# A nanobody against Protein CbbY

The target is Protein CbbY from Bacteroidales, possibly just one domain of it.

Target sequence: MVSRSKPDPEGYLLGAKEIGLSADDCVVVEDSLQGLRAGKAAGAKVIGIATTLSRKEIEADADIVFDSISDVTTEILRNI

Starting nanobody, numbered sequentially along the chain: QVQLQESGGGLVQAGGSLRLSCAASGHTSSINAMGWFRQAPGKEREFVGAIRLIDGRTSYADSVKDRFTISRDNAKNTVYLEMNNLKPEDTAVYYCAATRYYIVNLGRPQLYQYWGQGTQVTVSS

Computed backbone of the complex, before any changes:
Amino acid sequence: MVSRSKPDPEGYLLGAKEIGLSADDCVVVEDSLQGLRAGKAAGAKVIGIATTLSRKEIEADADIVFDSISDVTTEILRNI
Amino acid sequence: QVQLQESGGGLVQAGGSLRLSCAASGHTSSINAMGWFRQAPGKEREFVGAIRLIDGRTSYADSVKDRFTISRDNAKNTVYLEMNNLKPEDTAVYYCAATRYYIVNLGRPQLYQYWGQGTQVTVSS
């Protein structure tokens, strides 16, 4: 099975299928435009991490943005 | 912890105007967005409009776009909903909500952590 690199959603769709989930039941956590765009195109919920890129640069492809992955809580993962 | 108190609801004729207020108290410096949701009897709660406090970005439901305006008074930690050209279908309990998260889709109620008790708006025909 061959998956294209980001931002192609095929990789996320294949991953969700392999564990028996729809992509829209999944949460993607990404700090790159390629990963954010792939997750969004797959229909997943997208958490953006503004490390190298600013909040403004990544928000178009995210549902919520954090400055660090350490700020992502189990509560937000449940509610997104 | 944040507490939200709505005010300004009431009865108004169709075509009229009303202004709702939402006063925030407690740890208000942590709030990144505030908004309004409404719920009519027998219906699901729906998004009305919100403002992201860090950058002032606003978003509105299509049904209220161009009729409702959100503004804020940072000195009083208060957000306002100015409602113009009111229609009977605007009748609902209006809830203020707030979140500490940097959210992009301001209309997702699941991303709001703090909620007021609601204020009734009734628009008579």
């Amino acid at each position: 099975m061959v998956s294209r690199s980001k931002p192609d959603p095929e990789g996320y769709l294949l991953g969700a299928k392999e564990i028996g989930l729809s992509a829209d039941d999944c949460v993607v956590v990404e700090d790159s435009l390629q990963g954010l765009r792939a997750g969004k195109a797959a229909g997943a919920k997208v958490i953006g991490i503004a490390t190298t890129l600013s909040r403004k640069e990544i928000e178009a492809d995210a549902d919520i943005v954090f400055d660090s992955i350490s700020d992502v809580t189990t509560e937000i993962l449940r509610n997104i | 912890q944040v507490q939200l108190q709505e005010s300004g609801g009431g009865l108004v004729q169709a075509g009229g105007s009303l202004r709702l207020s939402c006063a925030a108290s407690g740890h208000t410096s942590s709030i990144n967005a505030m908004g309004w949701f409404r719920q009519a009897p027998g219906k699901e709660r729906e998004f009305v409009g919100a403002i992201r406090l860090i950058d002032g970005r606003t978003s509105y439901a299509d049904s209220v776009k161009d009729r409702f305006t959100i503004s804020r008074d940072n000195a009083k930690n208060t957000v306002y909903l100015e409602m113009n050209n009111l229609k009977p279908e605007d009748t609902a309990v209006y809830y203020c909500a707030a979140t500490r998260y940097y959210i992009v889709n301001l209309g997702r109620p699941q991303l709001y952590q703090y909620w007021g008790q609601g204020t009734q708006v009734t628009v008579s025909s």

All structures and binding changes here are computed predictions, not measurements.

Candidate 1. The mutation Q110→L, in the binder's CDR3, is predicted to leave affinity about the same. Glutamine rests against the target's N79, and leucine does likewise, so the amide seems dispensable. Binder R108 gains a hydrogen bond to the backbone of N79, and binder L111 also comes into contact with that residue, without a clear benefit. The starting sequence remains the working design.

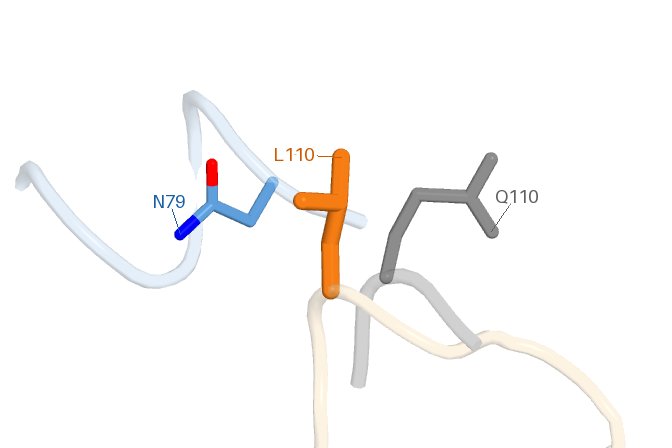
Q110→L beside target N79, with the old side chain in gray, the new one in orange and target residues in blue. Throughout, dashed lines are the polar contacts of just the one model drawn; the text goes by what most predictions agree on, which may be fewer bonds.

Candidate 2. With Y101→L and Y102→N in CDR3, the binder is predicted to engage the target far less strongly than the working design. Y101 normally lies on a hydrophobic patch formed by target I64, F66 and I76. Y102 lies against target R55, E59 and V65, hydrogen-bonds to E59, and pairs its backbone with that of V65. With both rings gone, the binder cannot be placed reliably. Lost packing is a likely cause, though this pair cannot apportion it, and neither mutation is kept.

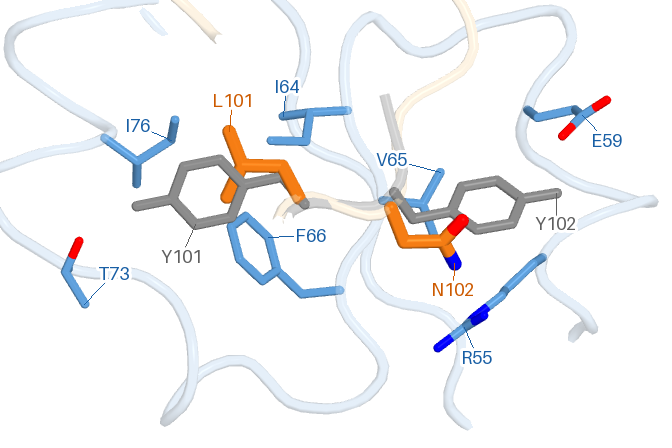
Y101→L and Y102→N, overlaid on the working design's pose, with target R55, E59, I64, V65, F66, T73 and I76.

Candidate 3. Y102→T makes the binder's predicted binding far worse. Threonine keeps a hydroxyl, but holds it close to the backbone, probably too far from target E59 and with no ring to cover R55 and V65. No dependable complex emerges, and the tyrosine stays.

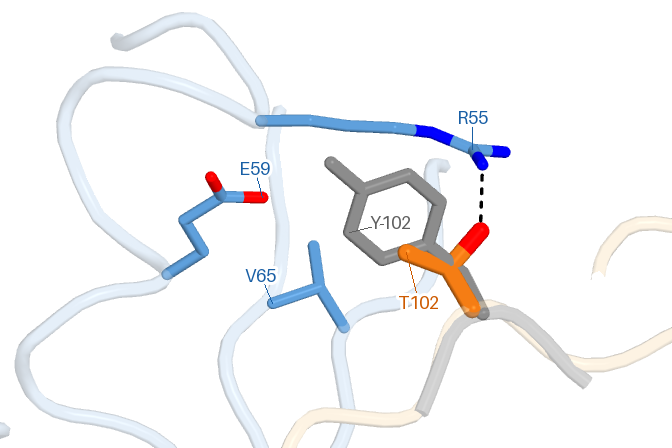
Y102→T with target R55, E59 and V65.

Candidate 4. Combining I54→G in CDR2 with Y101→F is predicted to lower affinity. Phenylalanine sits on target I64, F66 and I76 just as tyrosine does, so the ring alone can make those contacts. Binder I54 only grazes target R55, and glycine gives up that touch while probably loosening the loop. These small contact changes do not tell us which mutation costs more. Both are dropped.

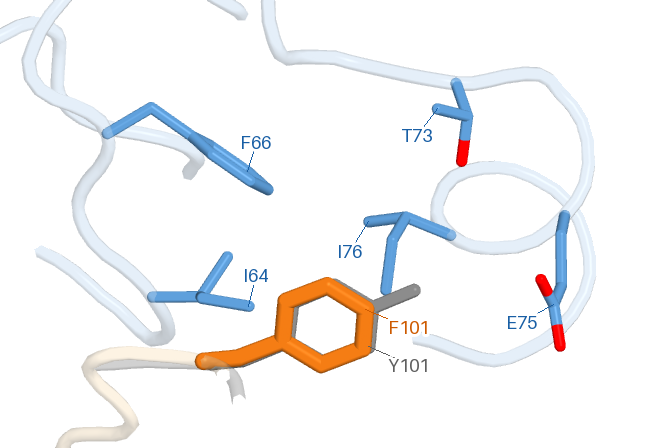
Y101→F with target I64, F66, T73, E75 and I76.

Candidate 5. The Y102→V variant is expected to hold the target much more weakly than the working design. Valine is hydrophobic, but it is short and cannot hydrogen-bond to target E59 through its side chain. The binding mode becomes uncertain, suggesting that a small nonpolar group is no substitute for the tyrosine, which is retained.

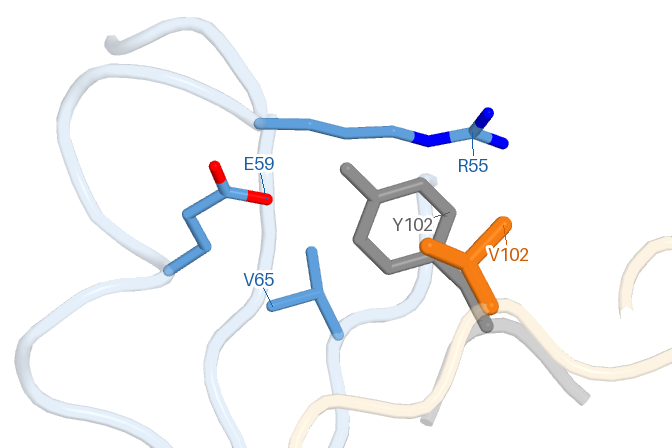
Y102→V with target R55, E59 and V65.

Candidate 6. Together, N105→E and Q110→Y in CDR3 make the modelled binding much worse. Binder N105 brushes target D63, so glutamate would bring a negative charge near another carboxylate. Tyrosine would put a bulky ring where Q110 meets target N79. Repulsion or crowding could each be responsible, but there is no trustworthy arrangement to inspect, and the pair is set aside.

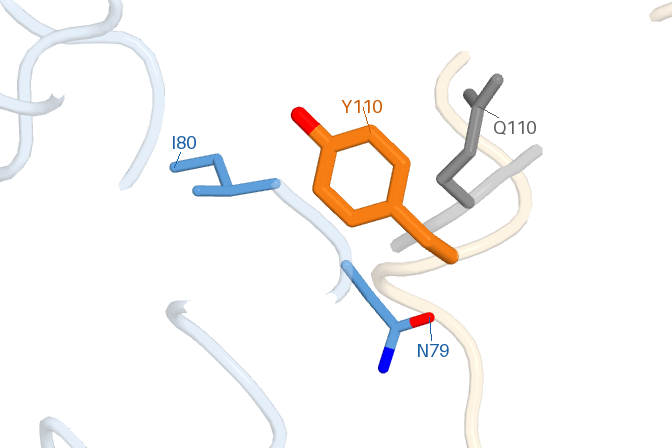
Q110→Y with target N79 and I80.

Candidate 7. Y102→N on its own is predicted to reduce affinity sharply. The binder again has no well-defined placement, so this mutation is enough to account for candidate 2, and we learn little about leucine at 101. Asparagine can form hydrogen bonds, but presumably lacks the reach and flat surface that tyrosine presents to target R55, E59 and V65. The working design is unchanged.

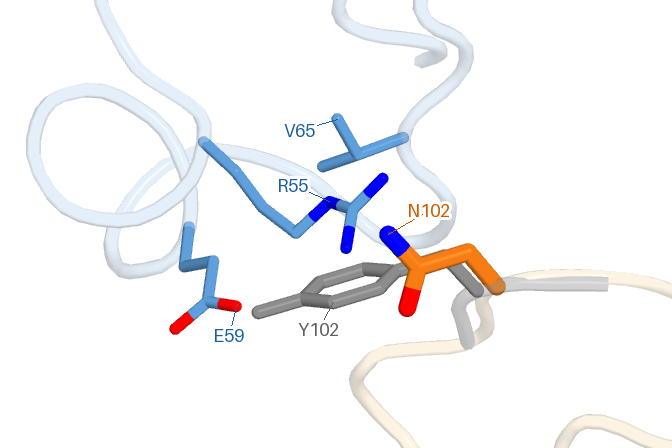
Y102→N with target R55, E59 and V65.

Candidate 8. With L111→I in CDR3, the binder is computed to engage far less strongly than the working design. Leucine touches I80, the target's last residue, whereas the isoleucine variant has no reliable docking. Isoleucine is equally hydrophobic but branches nearer the backbone, which might disturb the loop in this sequence. The contacts do not explain so large a loss, and the mutation is not adopted here.

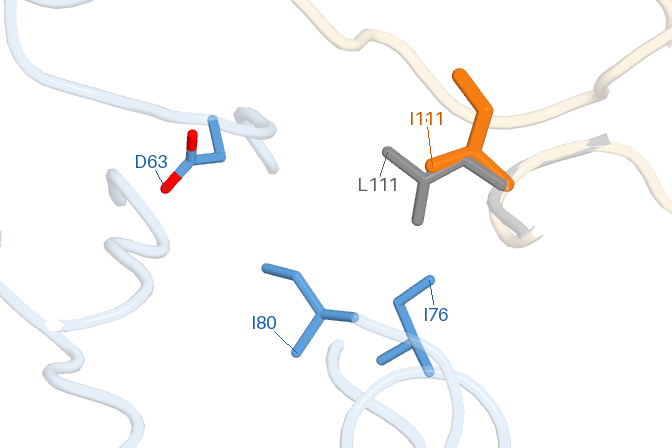
L111→I, overlaid on the working design's pose, with target D63, I76 and I80.

Candidate 9. V104→L, also in CDR3, makes predicted binding far poorer. Binder V104 nestles against target E59, A62 and D63, and its backbone hydrogen-bonds to that of D63. Leucine adds only one carbon, yet the complex is no longer well determined. The likely reading is a tight site, where a longer side chain holds the two backbones apart, so valine stays.

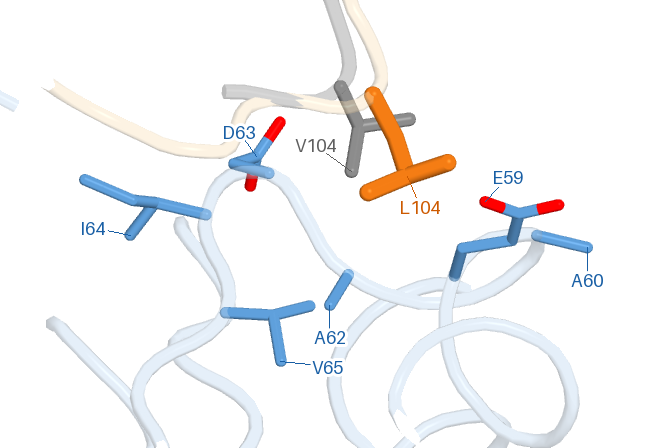
V104→L with target E59, A60, A62, D63, I64 and V65.

Candidate 10. Pairing R52→Y in CDR2 with Y102→N is expected to lower affinity greatly. The first mutation removes the binder's salt bridge to target E59, and the second removes the tyrosine that hydrogen-bonds to the same glutamate. No credible complex forms. Since Y102→N does this by itself, we can say only that tyrosine at 52 does not rescue it. Neither is carried forward.

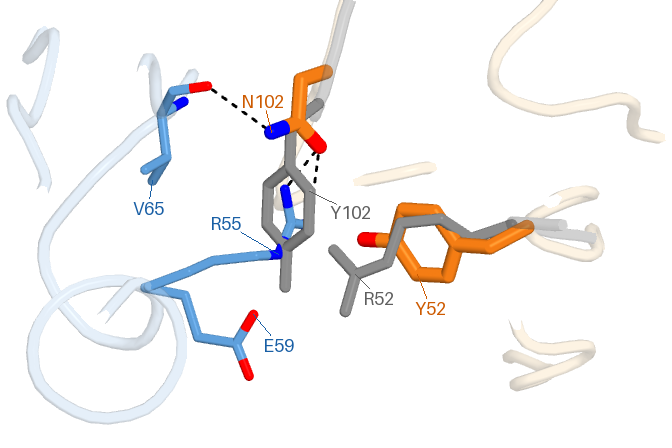
R52→Y and Y102→N with target R55, E59 and V65.

Candidate 11. The V104→K variant is predicted to bind far more weakly than the working design. Lysine might seem suited to the acidic target residues E59 and D63, but the binder finds no convincing position. As with leucine, the side chain is probably too long for the space valine occupies, and any charge attraction fails to compensate. Valine is kept.

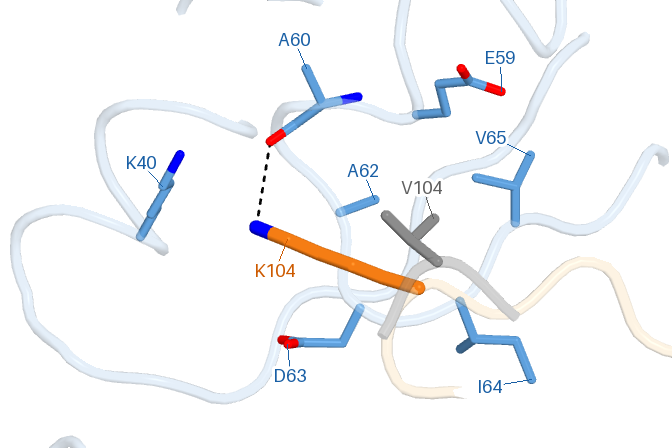
V104→K with target K40, E59, A60, A62, D63, I64 and V65.

Candidate 12. Y102→D makes the computed binding much worse. Aspartate could in principle pair with target R55, but it would also sit near E59, and the binder's placement is again unresolved. Repulsion may contribute, although the neutral replacements fare similarly. The simpler inference is that threonine, valine, asparagine and aspartate all lack the long aromatic side chain this site favors. Y102 remains.

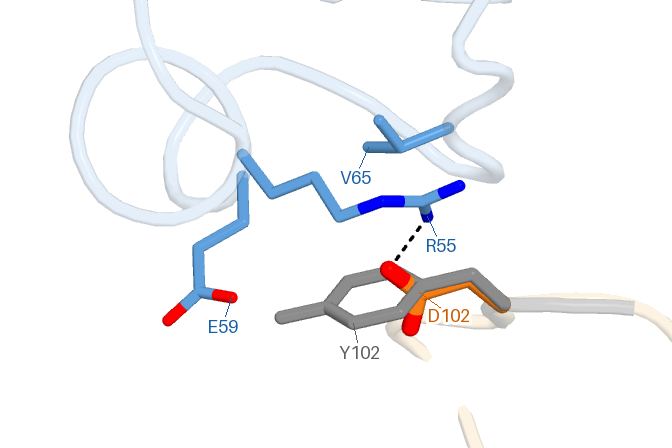
Y102→D with target R55, E59 and V65.

Candidate 13. I54→P with L111→Y is predicted to lower affinity. Proline loses the light touch of binder I54 on target R55, while tyrosine at 111 keeps target I80 and also reaches I64. Binder R57 replaces R52 as the salt-bridge partner of target E59, and target E75 gains a salt bridge from binder R100 and a hydrogen bond from Y101. Meanwhile Y101 leaves target I64, and binder R108 loses its hydrogen bond to the I80 backbone. The new contacts apparently do not cover the costs, which cannot be assigned to either mutation, and both are discarded.

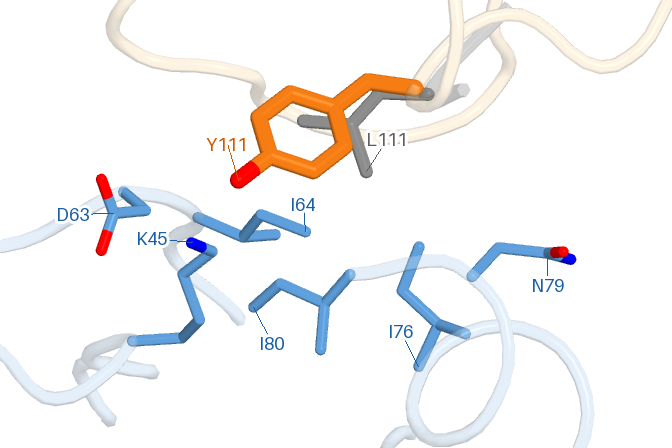
L111→Y with target K45, D63, I64, I76, N79 and I80.

Candidate 14. With N32→E in CDR1, the binder is predicted to engage more strongly than the working design. Asparagine has no lasting contact with the target, whereas glutamate, longer and negatively charged, forms a salt bridge with target R55. Binder R57 takes over target E59 from R52, despite approaching the like-charged K56, and binder R100 pairs with target E75. Binder Y101 and I103 both lose contact with target I64. The same two arginine salt bridges appear in candidate 13 without a net gain, so the bridge to R55 is the likeliest source of the improvement. This becomes the working design.

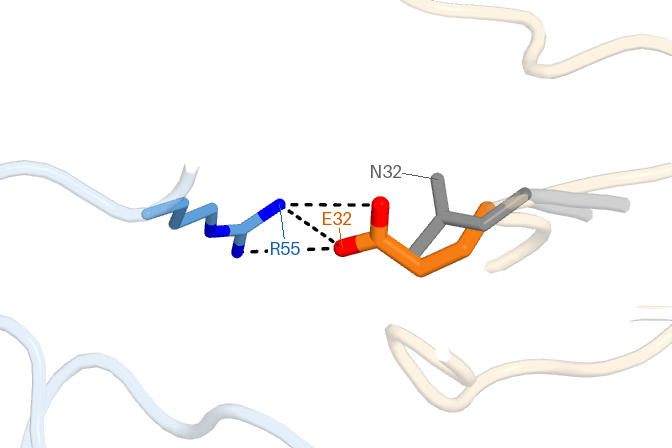
N32→E with target R55.

Candidate 15. Adding L53→W in CDR2 and L111→I makes the predicted binding better. Neither leucine nor tryptophan at 53 holds a persistent target contact. In the working design L111 now touches target I64 and N79, and isoleucine keeps only N79. Binder I103 regains target I64 and also reaches I76, binder R108 hydrogen-bonds to the N79 backbone, and binder Y101 loses a hydrogen bond to target T73. Better seating of I103 may explain the gain, but neither mutation can be credited alone. L111→I was strongly unfavorable in candidate 8, so its effect seems to depend on the surrounding sequence. Both mutations join E32 in the working design.

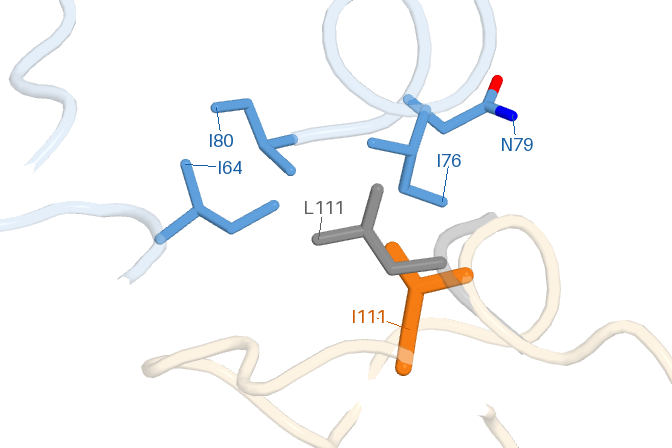
L111→I with target I64, I76, N79 and I80.

Candidate 16. Y101→G is predicted to weaken affinity drastically. The binder's tyrosine now covers target F66, T73 and I76, and with glycine the complex cannot be modelled with any assurance. Removing the side chain probably leaves that patch bare and makes CDR3 more flexible right beside Y102. The tyrosine is retained.

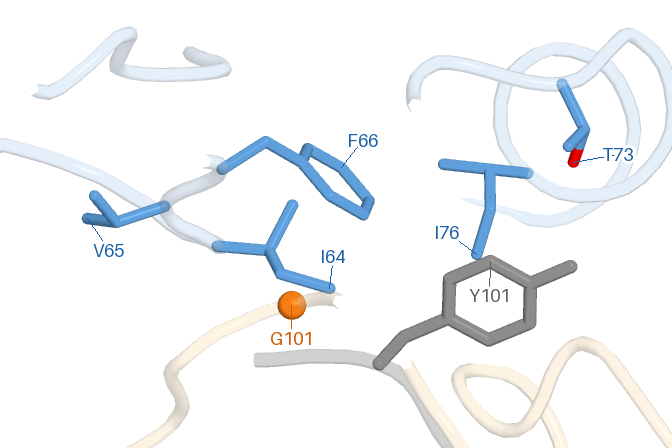
Y101→G with target I64, V65, F66, T73 and I76.

The best design overall is candidate 15, carrying N32→E, L53→W and L111→I. Its interface is confidently modelled, and it is predicted to bind far better than the starting nanobody.

Final sequence: QVQLQESGGGLVQAGGSLRLSCAASGHTSSIEAMGWFRQAPGKEREFVGAIRWIDGRTSYADSVKDRFTISRDNAKNTVYLEMNNLKPEDTAVYYCAATRYYIVNLGRPQIYQYWGQGTQVTVSS

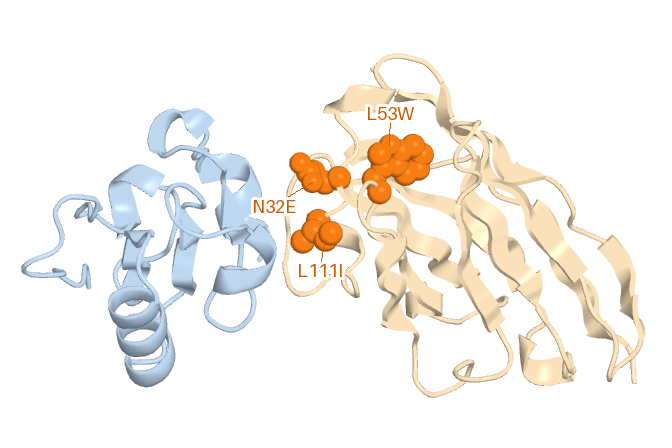
The final complex, with the target in pale blue, the binder in pale orange and side chains that differ from the start as orange spheres.

For this target, the predictions favor a CDR3 that lies along residues 63 to 66, with the backbones of binder Y102 and V104 hydrogen-bonded to target V65 and D63. Position 102 favors tyrosine, covering target R55, E59 and V65, and position 104 favors a compact valine. An aromatic ring at 101 and isoleucine at 103 cover the hydrophobic surface around target I64, F66 and I76.

Around that core, the predictions favor complementary charges, with binder E32 facing target R55 and binder R57 facing target E59. Binder R108, Q110 and I111 hold the target's end at N79 and I80. Leucine is tolerated at 110, while the preference at 111 appears to depend on context. The changes to avoid are small side chains at 102, longer ones at 104 and glycine at 101. Glycine or proline at 54, and N105→E with Q110→Y, also merit caution, though they were tried only in combinations.